# Substitutions in a minibinder against a bacterial pyridoxamine 5'-phosphate oxidase N-terminal domain-containing protein

Target sequence: MNLKDYFENNKGRGILATADKEGKVDVAVFSRPHIMDEETIAFIMPDRLTHHNLQSNNHAAYLFMEDGPEYKGVRLFLSKFREEKDTELLHSIRRRRYSSKEETEEEPRFLVFFKVDKILPLIGAGDK

Starting binder sequence: QSLFDPFDFREEYLLVKIAFLRSEAKDNGKLEEAKEVVERILRNNEKYGLSKEMVEILEELVESPYFEDYNQ

In silico complex, binder last:
Amino acid sequence: MNLKDYFENNKGRGILATADKEGKVDVAVFSRPHIMDEETIAFIMPDRLTHHNLQSNNHAAYLFMEDGPEYKGVRLFLSKFREEKDTELLHSIRRRRYSSKEETEEEPRFLVFFKVDKILPLIGAGDK
Amino acid sequence: QSLFDPFDFREEYLLVKIAFLRSEAKDNGKLEEAKEVVERILRNNEKYGLSKEMVEILEELVESPYFEDYNQ
Repeated sequence: MNLKDYFENNKGRGILATADKEGKVDVAVFSRPHIMDEETIAFIMPDRLTHHNLQSNNHAAYLFMEDGPEYKGVRLFLSKFREEKDTELLHSIRRRRYSSKEETEEEPRFLVFFKVDKILPLIGAGDK
Repeated sequence: QSLFDPFDFREEYLLVKIAFLRSEAKDNGKLEEAKEVVERILRNNEKYGLSKEMVEILEELVESPYFEDYNQ
């Protein structure tokens, strides 16, 4: 499946599932991922429970439900392999160029990269 | 063909793709090559329709330690 074409041609809503080290599951609403290549995606996320879980458990799943009357979509099974605090580096540069007042603003964000381990349809095989 | 196409020059998407390029370059010891790609984008900024603000951000990235390996 070509993920870039899929997400370009389909509108819908998504949920990212994560878990802590002990396997306590959480879900959160996430818009469509940024597609890096055929096996790599990225999400931008704030420092909340989703991001916290990914610090001790690299596994995630993204459920995407297409708009419309039918139950169509995909489930992406994901492994985190890298993250960056993109705003920290850029904010450091801007802080040196501007007065200190500009840093007051937004919640820190993280750019988190995942390998796509497996793709299943939204409704389909229950393979293990 | 997996690098940059016209869709990738939308502001947020461009920054994410640059971060991914850097991430791969870091793993392969090729950060200088990643920096050169961004410098090339800057030289062709009007061809790609980059905003003034985006050009300033990319210039700051190139001038910064962003493409230096300091995780050693």

All structures and outcomes described here were predicted by computation rather than measured.

## Design 1: F7Y+D8Y+S64F

In the binder's first helix, F7 rested against target E8, and D8 formed a salt bridge with target K4. Binder S64, in a loop, had no lasting partner.

For the F7Y+D8Y+S64F variant, predicted affinity fell relative to the starting binder, which remained the parent (the best design so far). The variant could not be placed reliably on the target. Removing the charge that paired with K4 may have contributed, but the three substitutions were not tested separately.

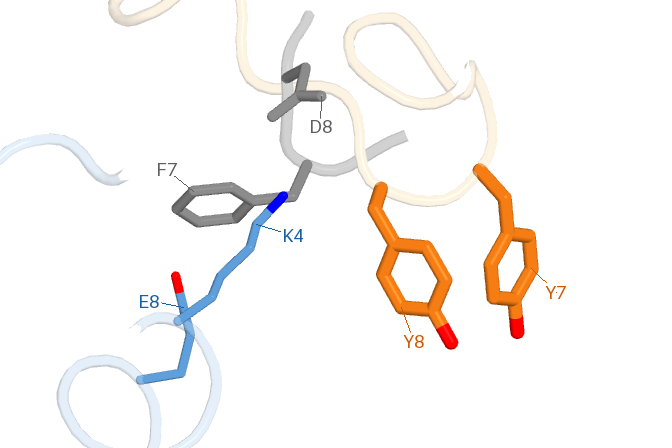
D8Y and F7Y are overlaid on the parent's pose near target K4 and E8, with old side chains in gray, new ones in orange and target residues in blue. Here and below, any dashes link polar atoms that lie close in one sampled model; only those that persist from model to model count as bonds in the text.

## Design 2: F9M

Binder F9, in helix 1, made no consistent contact with the target. With F9M, the modelled complex seemed about as tightly bound, and the parent was kept.

Methionine found no regular partner either. Elsewhere, binder E11 replaced binder E60 in a salt bridge with target R97, an exchange that apparently brought no net benefit.

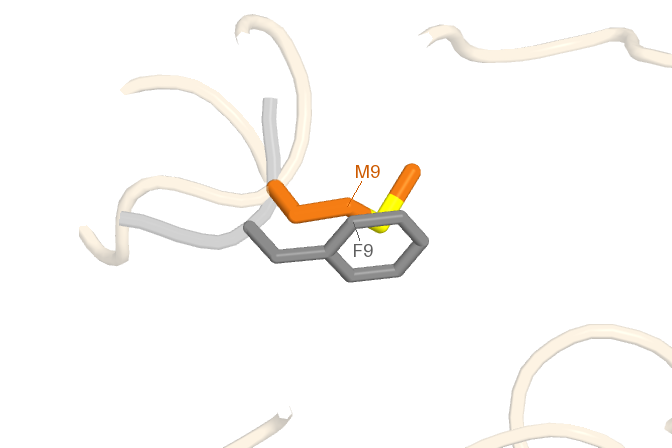
F9M is shown with no target residue near enough to be drawn.

## Design 3: K26R

Farther along helix 1, binder K26 also lacked a stable partner. The binder with K26R roughly matched the parent in predicted binding and was not retained.

Arginine only grazed target E84. The binder moved, bringing its L15 against target L89 and I93 while its E60 left target R97, so gains and losses may have cancelled.

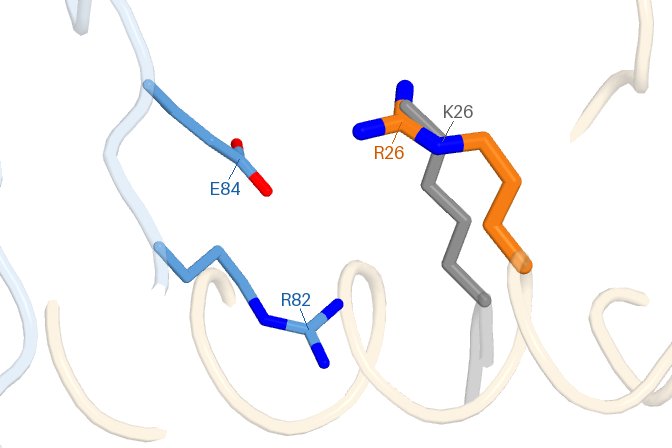
K26R is shown with target R82 and E84.

## Design 4: L3Y+D8K+Y13D

Binder L3 lay in the opening loop without a regular contact. In helix 1, D8 paired with target K4, while Y13 leaned on target H34 and hydrogen-bonded to the backbone of target I35.

L3Y+D8K+Y13D left the predicted hold on the target tighter, and this design became the parent.

Binder Y3 remained unengaged and K8 brushed target R97, whereas D13 both touched and hydrogen-bonded to target H34. In the adjusted pose, binder E11 paired with target R97, and binder K17 no longer sat near the similarly charged target K4. A compact hydrogen-bond acceptor and better charge matching could explain the gain, although no single substitution could be credited.

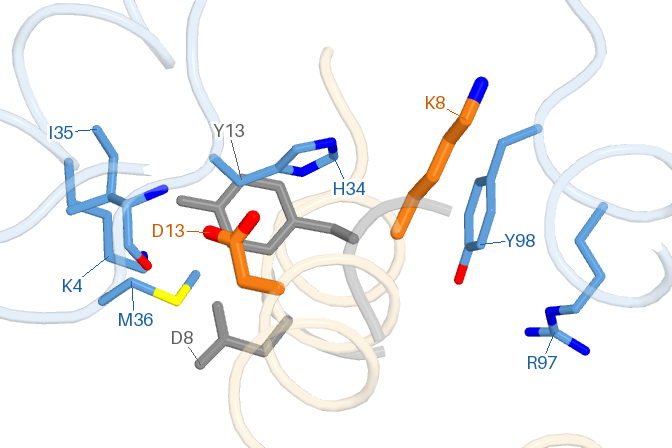
Y13D and D8K are shown with target K4, H34, I35 and R97.

## Design 5: F9M

In the new parent, binder F9 lay against target R32. For the F9M variant, predicted affinity rose sharply, and the substitution was carried forward.

M9 contacted target E8 and R32 and made a backbone hydrogen bond with R32. Binder F4 also settled against target E8, N9 and N10. Flexible methionine probably fitted this surface better than a rigid ring. The same substitution had been neutral in design 2, which suggests that it helped only once position 9 had been brought against the target.

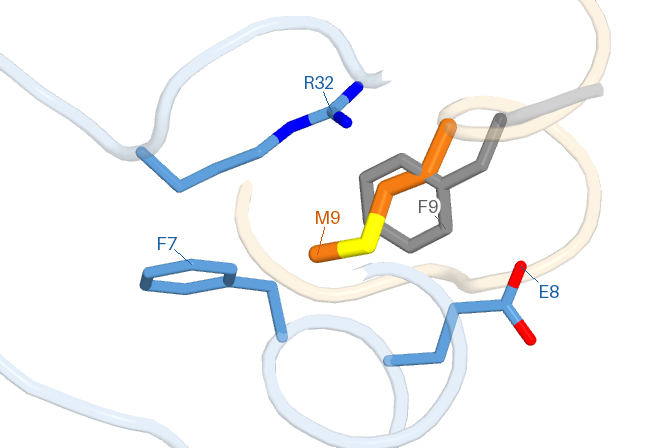
F9M is shown with target F7, E8 and R32.

## Design 6: I57Y

Binder I57, in helix 3, touched target S92. With I57Y, the modelled complex seemed much more loosely bound, so isoleucine stayed.

Tyrosine met target I93 instead, and the binder was displaced: its F4 lost target N9 and N10, and its M9 lost target E8. The larger ring may have levered these distant contacts apart.

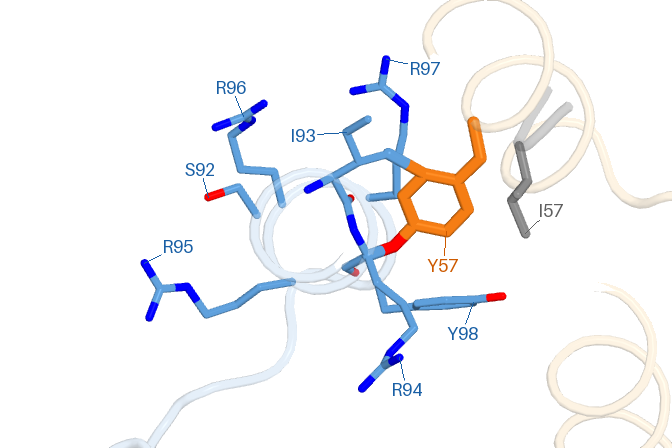
I57Y is shown beside the target segment from S92 to Y98.

## Design 7: P6A

Binder P6, at the start of helix 1, made only glancing contact with target E8. The binder with P6A was predicted to underperform the parent by a wide margin and was discarded.

Alanine held no contact, and binder F4 came away from target E8, N9 and N10. Because proline restricts the backbone, its likely role was to orient the preceding loop.

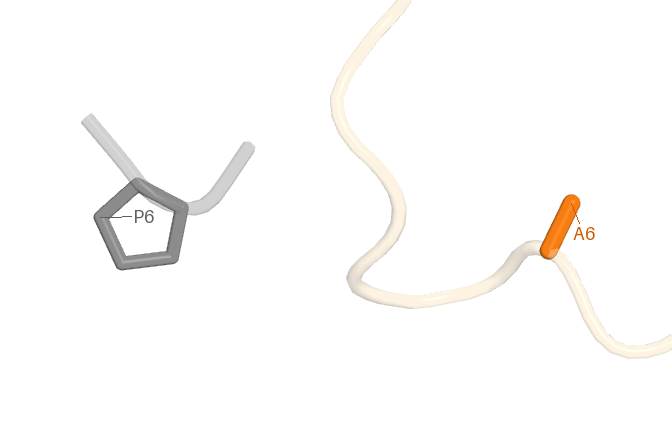
P6A is shown with the parent overlaid on the new pose and no target residue within drawing range.

## Design 8: F20L

Binder F20, in helix 1, sat against F81, R82 and F113 on the target's strands. F20L left the predicted hold tighter, and this design became the parent.

Leucine kept target F81 and F113 and added M36, while binder E24 took up contact with target R82. A smaller, branched side chain appeared to suit this hydrophobic patch better than an aromatic ring.

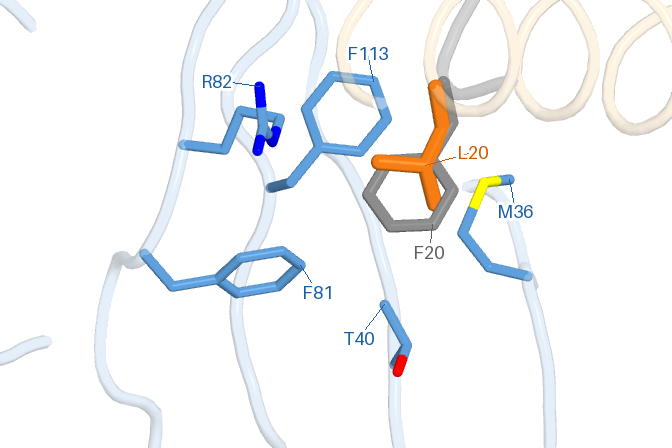
F20L is shown with target M36, T40, F81, R82 and F113.

## Design 9: E24I

Binder E24, one helical turn beyond L20, lay along target R82. For the E24I variant, predicted affinity stayed about level, and the parent was unchanged.

Isoleucine touched the same arginine, suggesting that this contact did not depend on a negative charge.

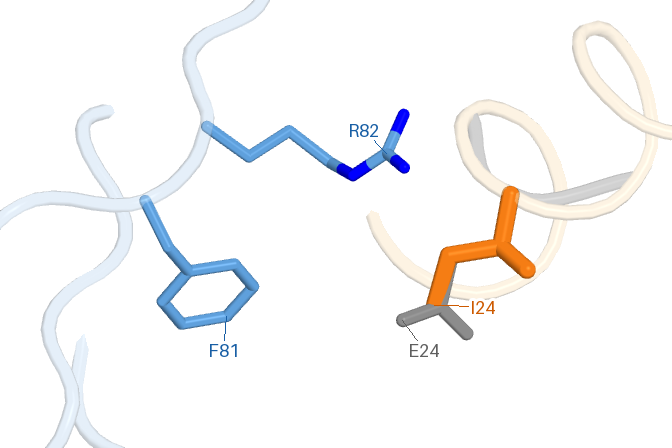
E24I is shown with target F81 and R82.

## Design 10: E12M

Binder E12, in helix 1, formed salt bridges with target R32 and R97. With E12M, the modelled complex seemed far more loosely bound, and glutamate was kept.

Methionine reached target H34 and I93, but both bridges disappeared, as did the backbone hydrogen bond between binder M9 and target R32. Nonpolar contact was apparently a poor replacement for a carboxylate between two arginines.

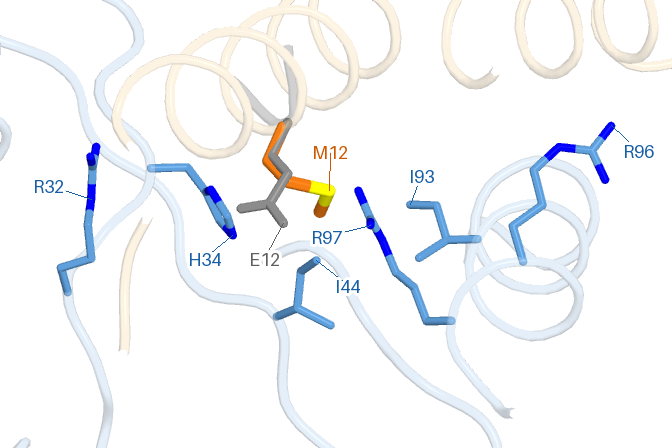
E12M is shown with target R32, H34, I93 and R97.

## Design 11: S64N

The binder's loop residue S64 lightly touched target E88. The binder with S64N underperformed the parent in predicted binding and was set aside.

Asparagine had no consistent partner. Far from the substitution, binder F4 lost target K11, and binder P6 and M9 lost target E8. The local contacts did not explain these changes.

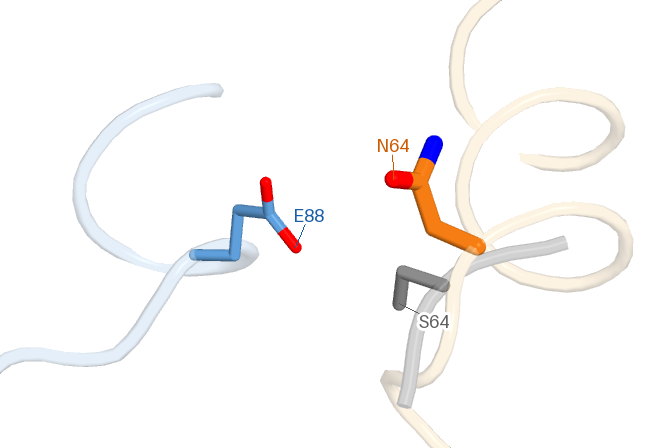
S64N is shown with target E88.

## Design 12: R10K

Binder R10, in helix 1, lay against target E8 and formed a salt bridge with it, despite the positive target K4 nearby. R10K left the predicted hold looser, so arginine remained.

Lysine preserved the charge but made no lasting contact, and target R32 lost its hydrogen bond with binder M9 and its bridge with binder E12. Arginine's longer reach and broad guanidinium group probably mattered more than charge alone.

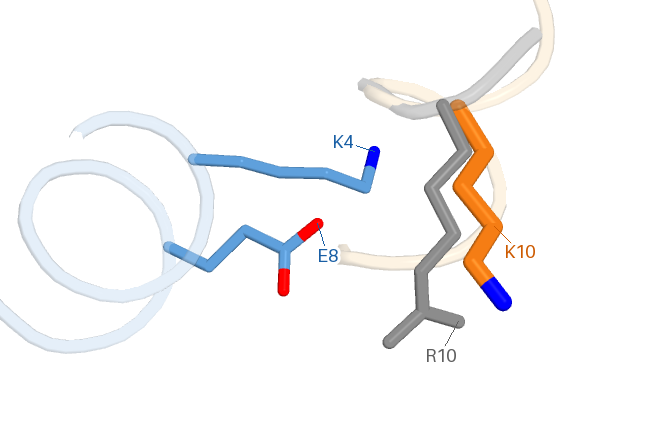
R10K is shown with target K4 and E8.

## Design 13: M9G+D13Y+V16I

All three positions lay in helix 1. Binder M9 engaged target E8 and R32; D13 bridged to target R32 and hydrogen-bonded to H34 and the I35 backbone; and V16 nestled against target H34, M36 and F113.

For the M9G+D13Y+V16I variant, predicted affinity fell steeply, and the parent stood.

No dependable binding arrangement emerged. Glycine removed a side chain, tyrosine removed a charge and isoleucine added bulk, so any or all could have been responsible.

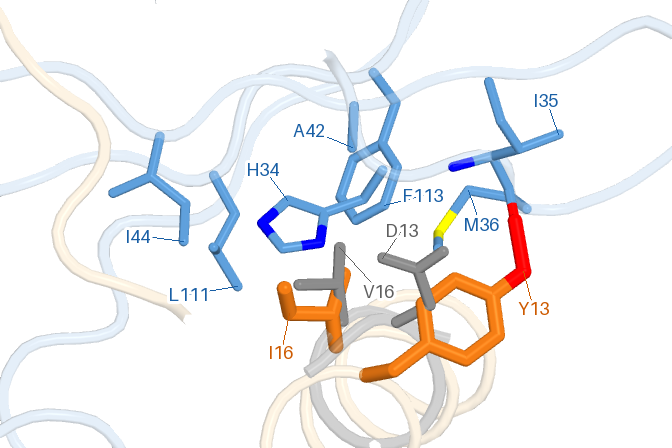
V16I and D13Y are shown with target H34, I35, M36 and F113.

## Design 14: R10S+E12D+K17A

Along helix 1, binder R10 paired with target E8, E12 bridged target R32 and R97, and K17 rested on target M36. With R10S+E12D+K17A, the modelled complex seemed more loosely bound, and none of the substitutions was kept.

In a shifted pose, binder S10 was unengaged, D12 paired only with target R97, and A17 still touched target M36. The shorter side chains at positions 10 and 12 plausibly fell short of their former partners, though their effects could not be separated.

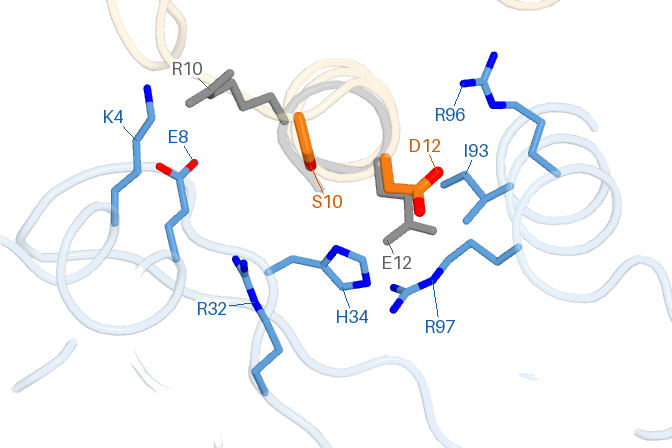
E12D and R10S are shown with target K4, E8, R32 and R97.

## Design 15: L20A

Binder L20 covered the patch formed by target M36, F81 and F113. The binder with L20A was predicted to fall far short of the parent and was dropped.

Its position on the target became uncertain. Alanine was presumably too small to cover the patch. Together with design 8, this pointed to a preferred size near that of leucine.

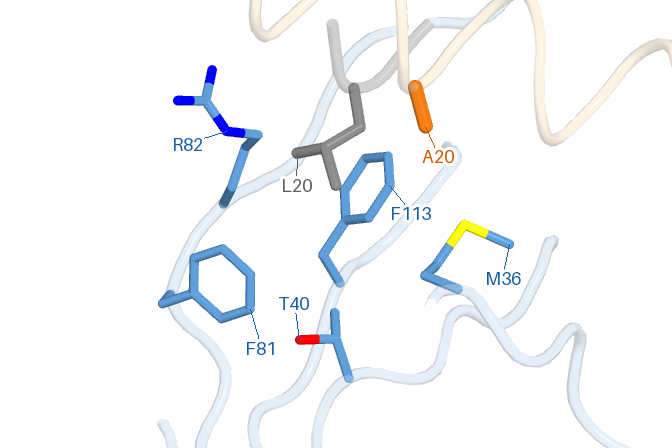
L20A is shown with target M36, T40, F81, R82 and F113.

## Design 16: S23D

Binder S23, in helix 1, hydrogen-bonded to target R82 and E84 and also made a backbone hydrogen bond with R82. S23D left the predicted hold much looser, and serine was retained.

Of those bonds, aspartate kept only the backbone one, and the binder changed position. The new carboxylate lay near that of target E84, so repulsion had probably replaced a favorable polar contact.

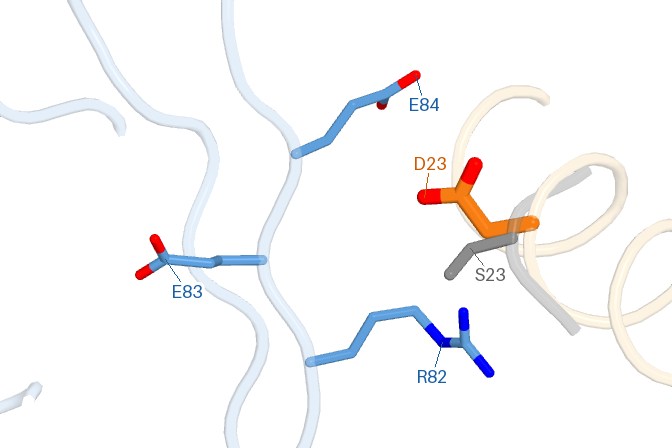
S23D is shown with target R82, E83 and E84.

## Design 17: R10D+K17G+Y66F

In helix 1, binder R10 paired with target E8, and K17 touched target M36. Binder Y66, in a loop, lay against target D86 and hydrogen-bonded to it.

For the R10D+K17G+Y66F variant, predicted affinity fell greatly, leaving the parent in place.

The binder moved, with its D10 merely skimming target K4, its G17 scarcely reaching target M36, and its F66 disengaged. Charge reversal, a helix-weakening glycine and the missing hydroxyl could each have contributed.

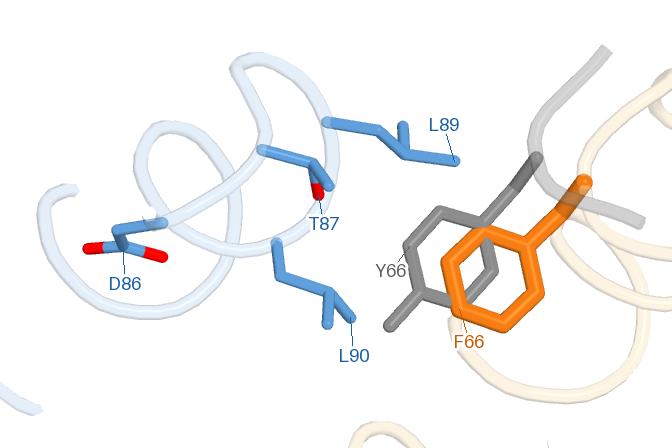
Y66F is shown with target D86, T87, L89 and L90.

## Design 18: E24Y

Binder E24, in helix 1, rested against target R82. With E24Y, the modelled complex seemed far more loosely bound, and the substitution was not adopted.

Tyrosine contacted target M36 and F113 and hydrogen-bonded to target D37, but in a different binding orientation. Since isoleucine had been tolerated, the lost charge was an unlikely cause. The large ring may instead have competed for the patch used by binder L20.

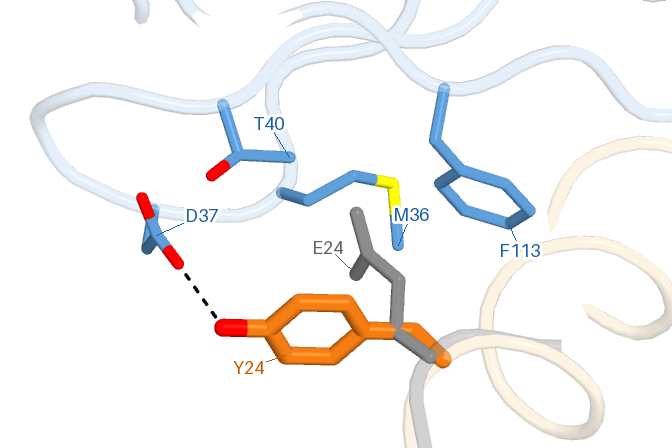
E24Y is shown with target M36, D37, T40 and F113, with the parent overlaid on the new pose.

## The resulting binder: L3Y+D8K+F9M+Y13D+F20L

Design 8 was the best overall, combining F20L with the substitutions from designs 4 and 5. It was predicted to bind far more tightly than the starting binder, through a confidently modelled interface.

Final binder sequence: QSYFDPFKMREEDLLVKIALLRSEAKDNGKLEEAKEVVERILRNNEKYGLSKEMVEILEELVESPYFEDYNQ

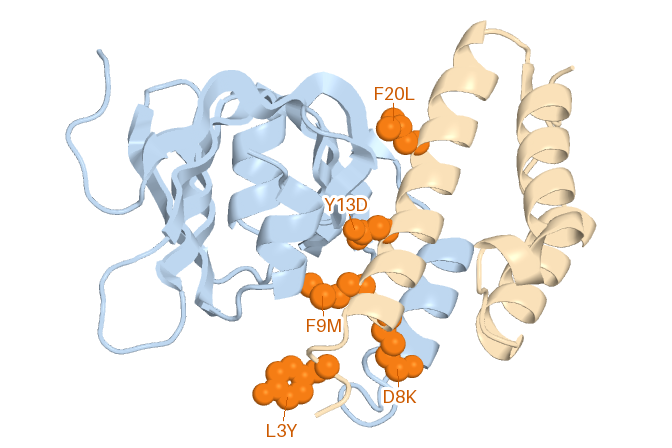
The final complex is shown with the target in pale blue, the binder in pale orange and the side chains that differ from the start as orange spheres.

## What the predictions favored

Binder helix 1 carried most of the interface. At its hydrophobic center, the predictions favored leucine at position 20 over phenylalanine or alanine, facing target M36, F81 and F113, with binder V16 alongside.

Near the start of the helix, they favored methionine at position 9 once it could reach target R32, arginine at 10 for target E8, and glutamate at 12 to span target R32 and R97. Aspartate at 13 complemented target R32 and H34, although it was never tested alone. Proline at 6 appeared to position the binder's opening loop. Farther along, neutral serine at 23 suited target R82 and E84, while binder I57 and Y66 supplied supporting contacts outside this helix.

The predictions disfavored removing the charge at binder position 12, placing an acid at 23, and introducing bulky tyrosine at 24 or 57. Even the conservative R10K and S64N weakened computed binding. Many weaker designs lost contacts made by binder F4, P6 or M9, sometimes far from the substitution, so a new local contact was best judged by whether the rest of the interface survived it.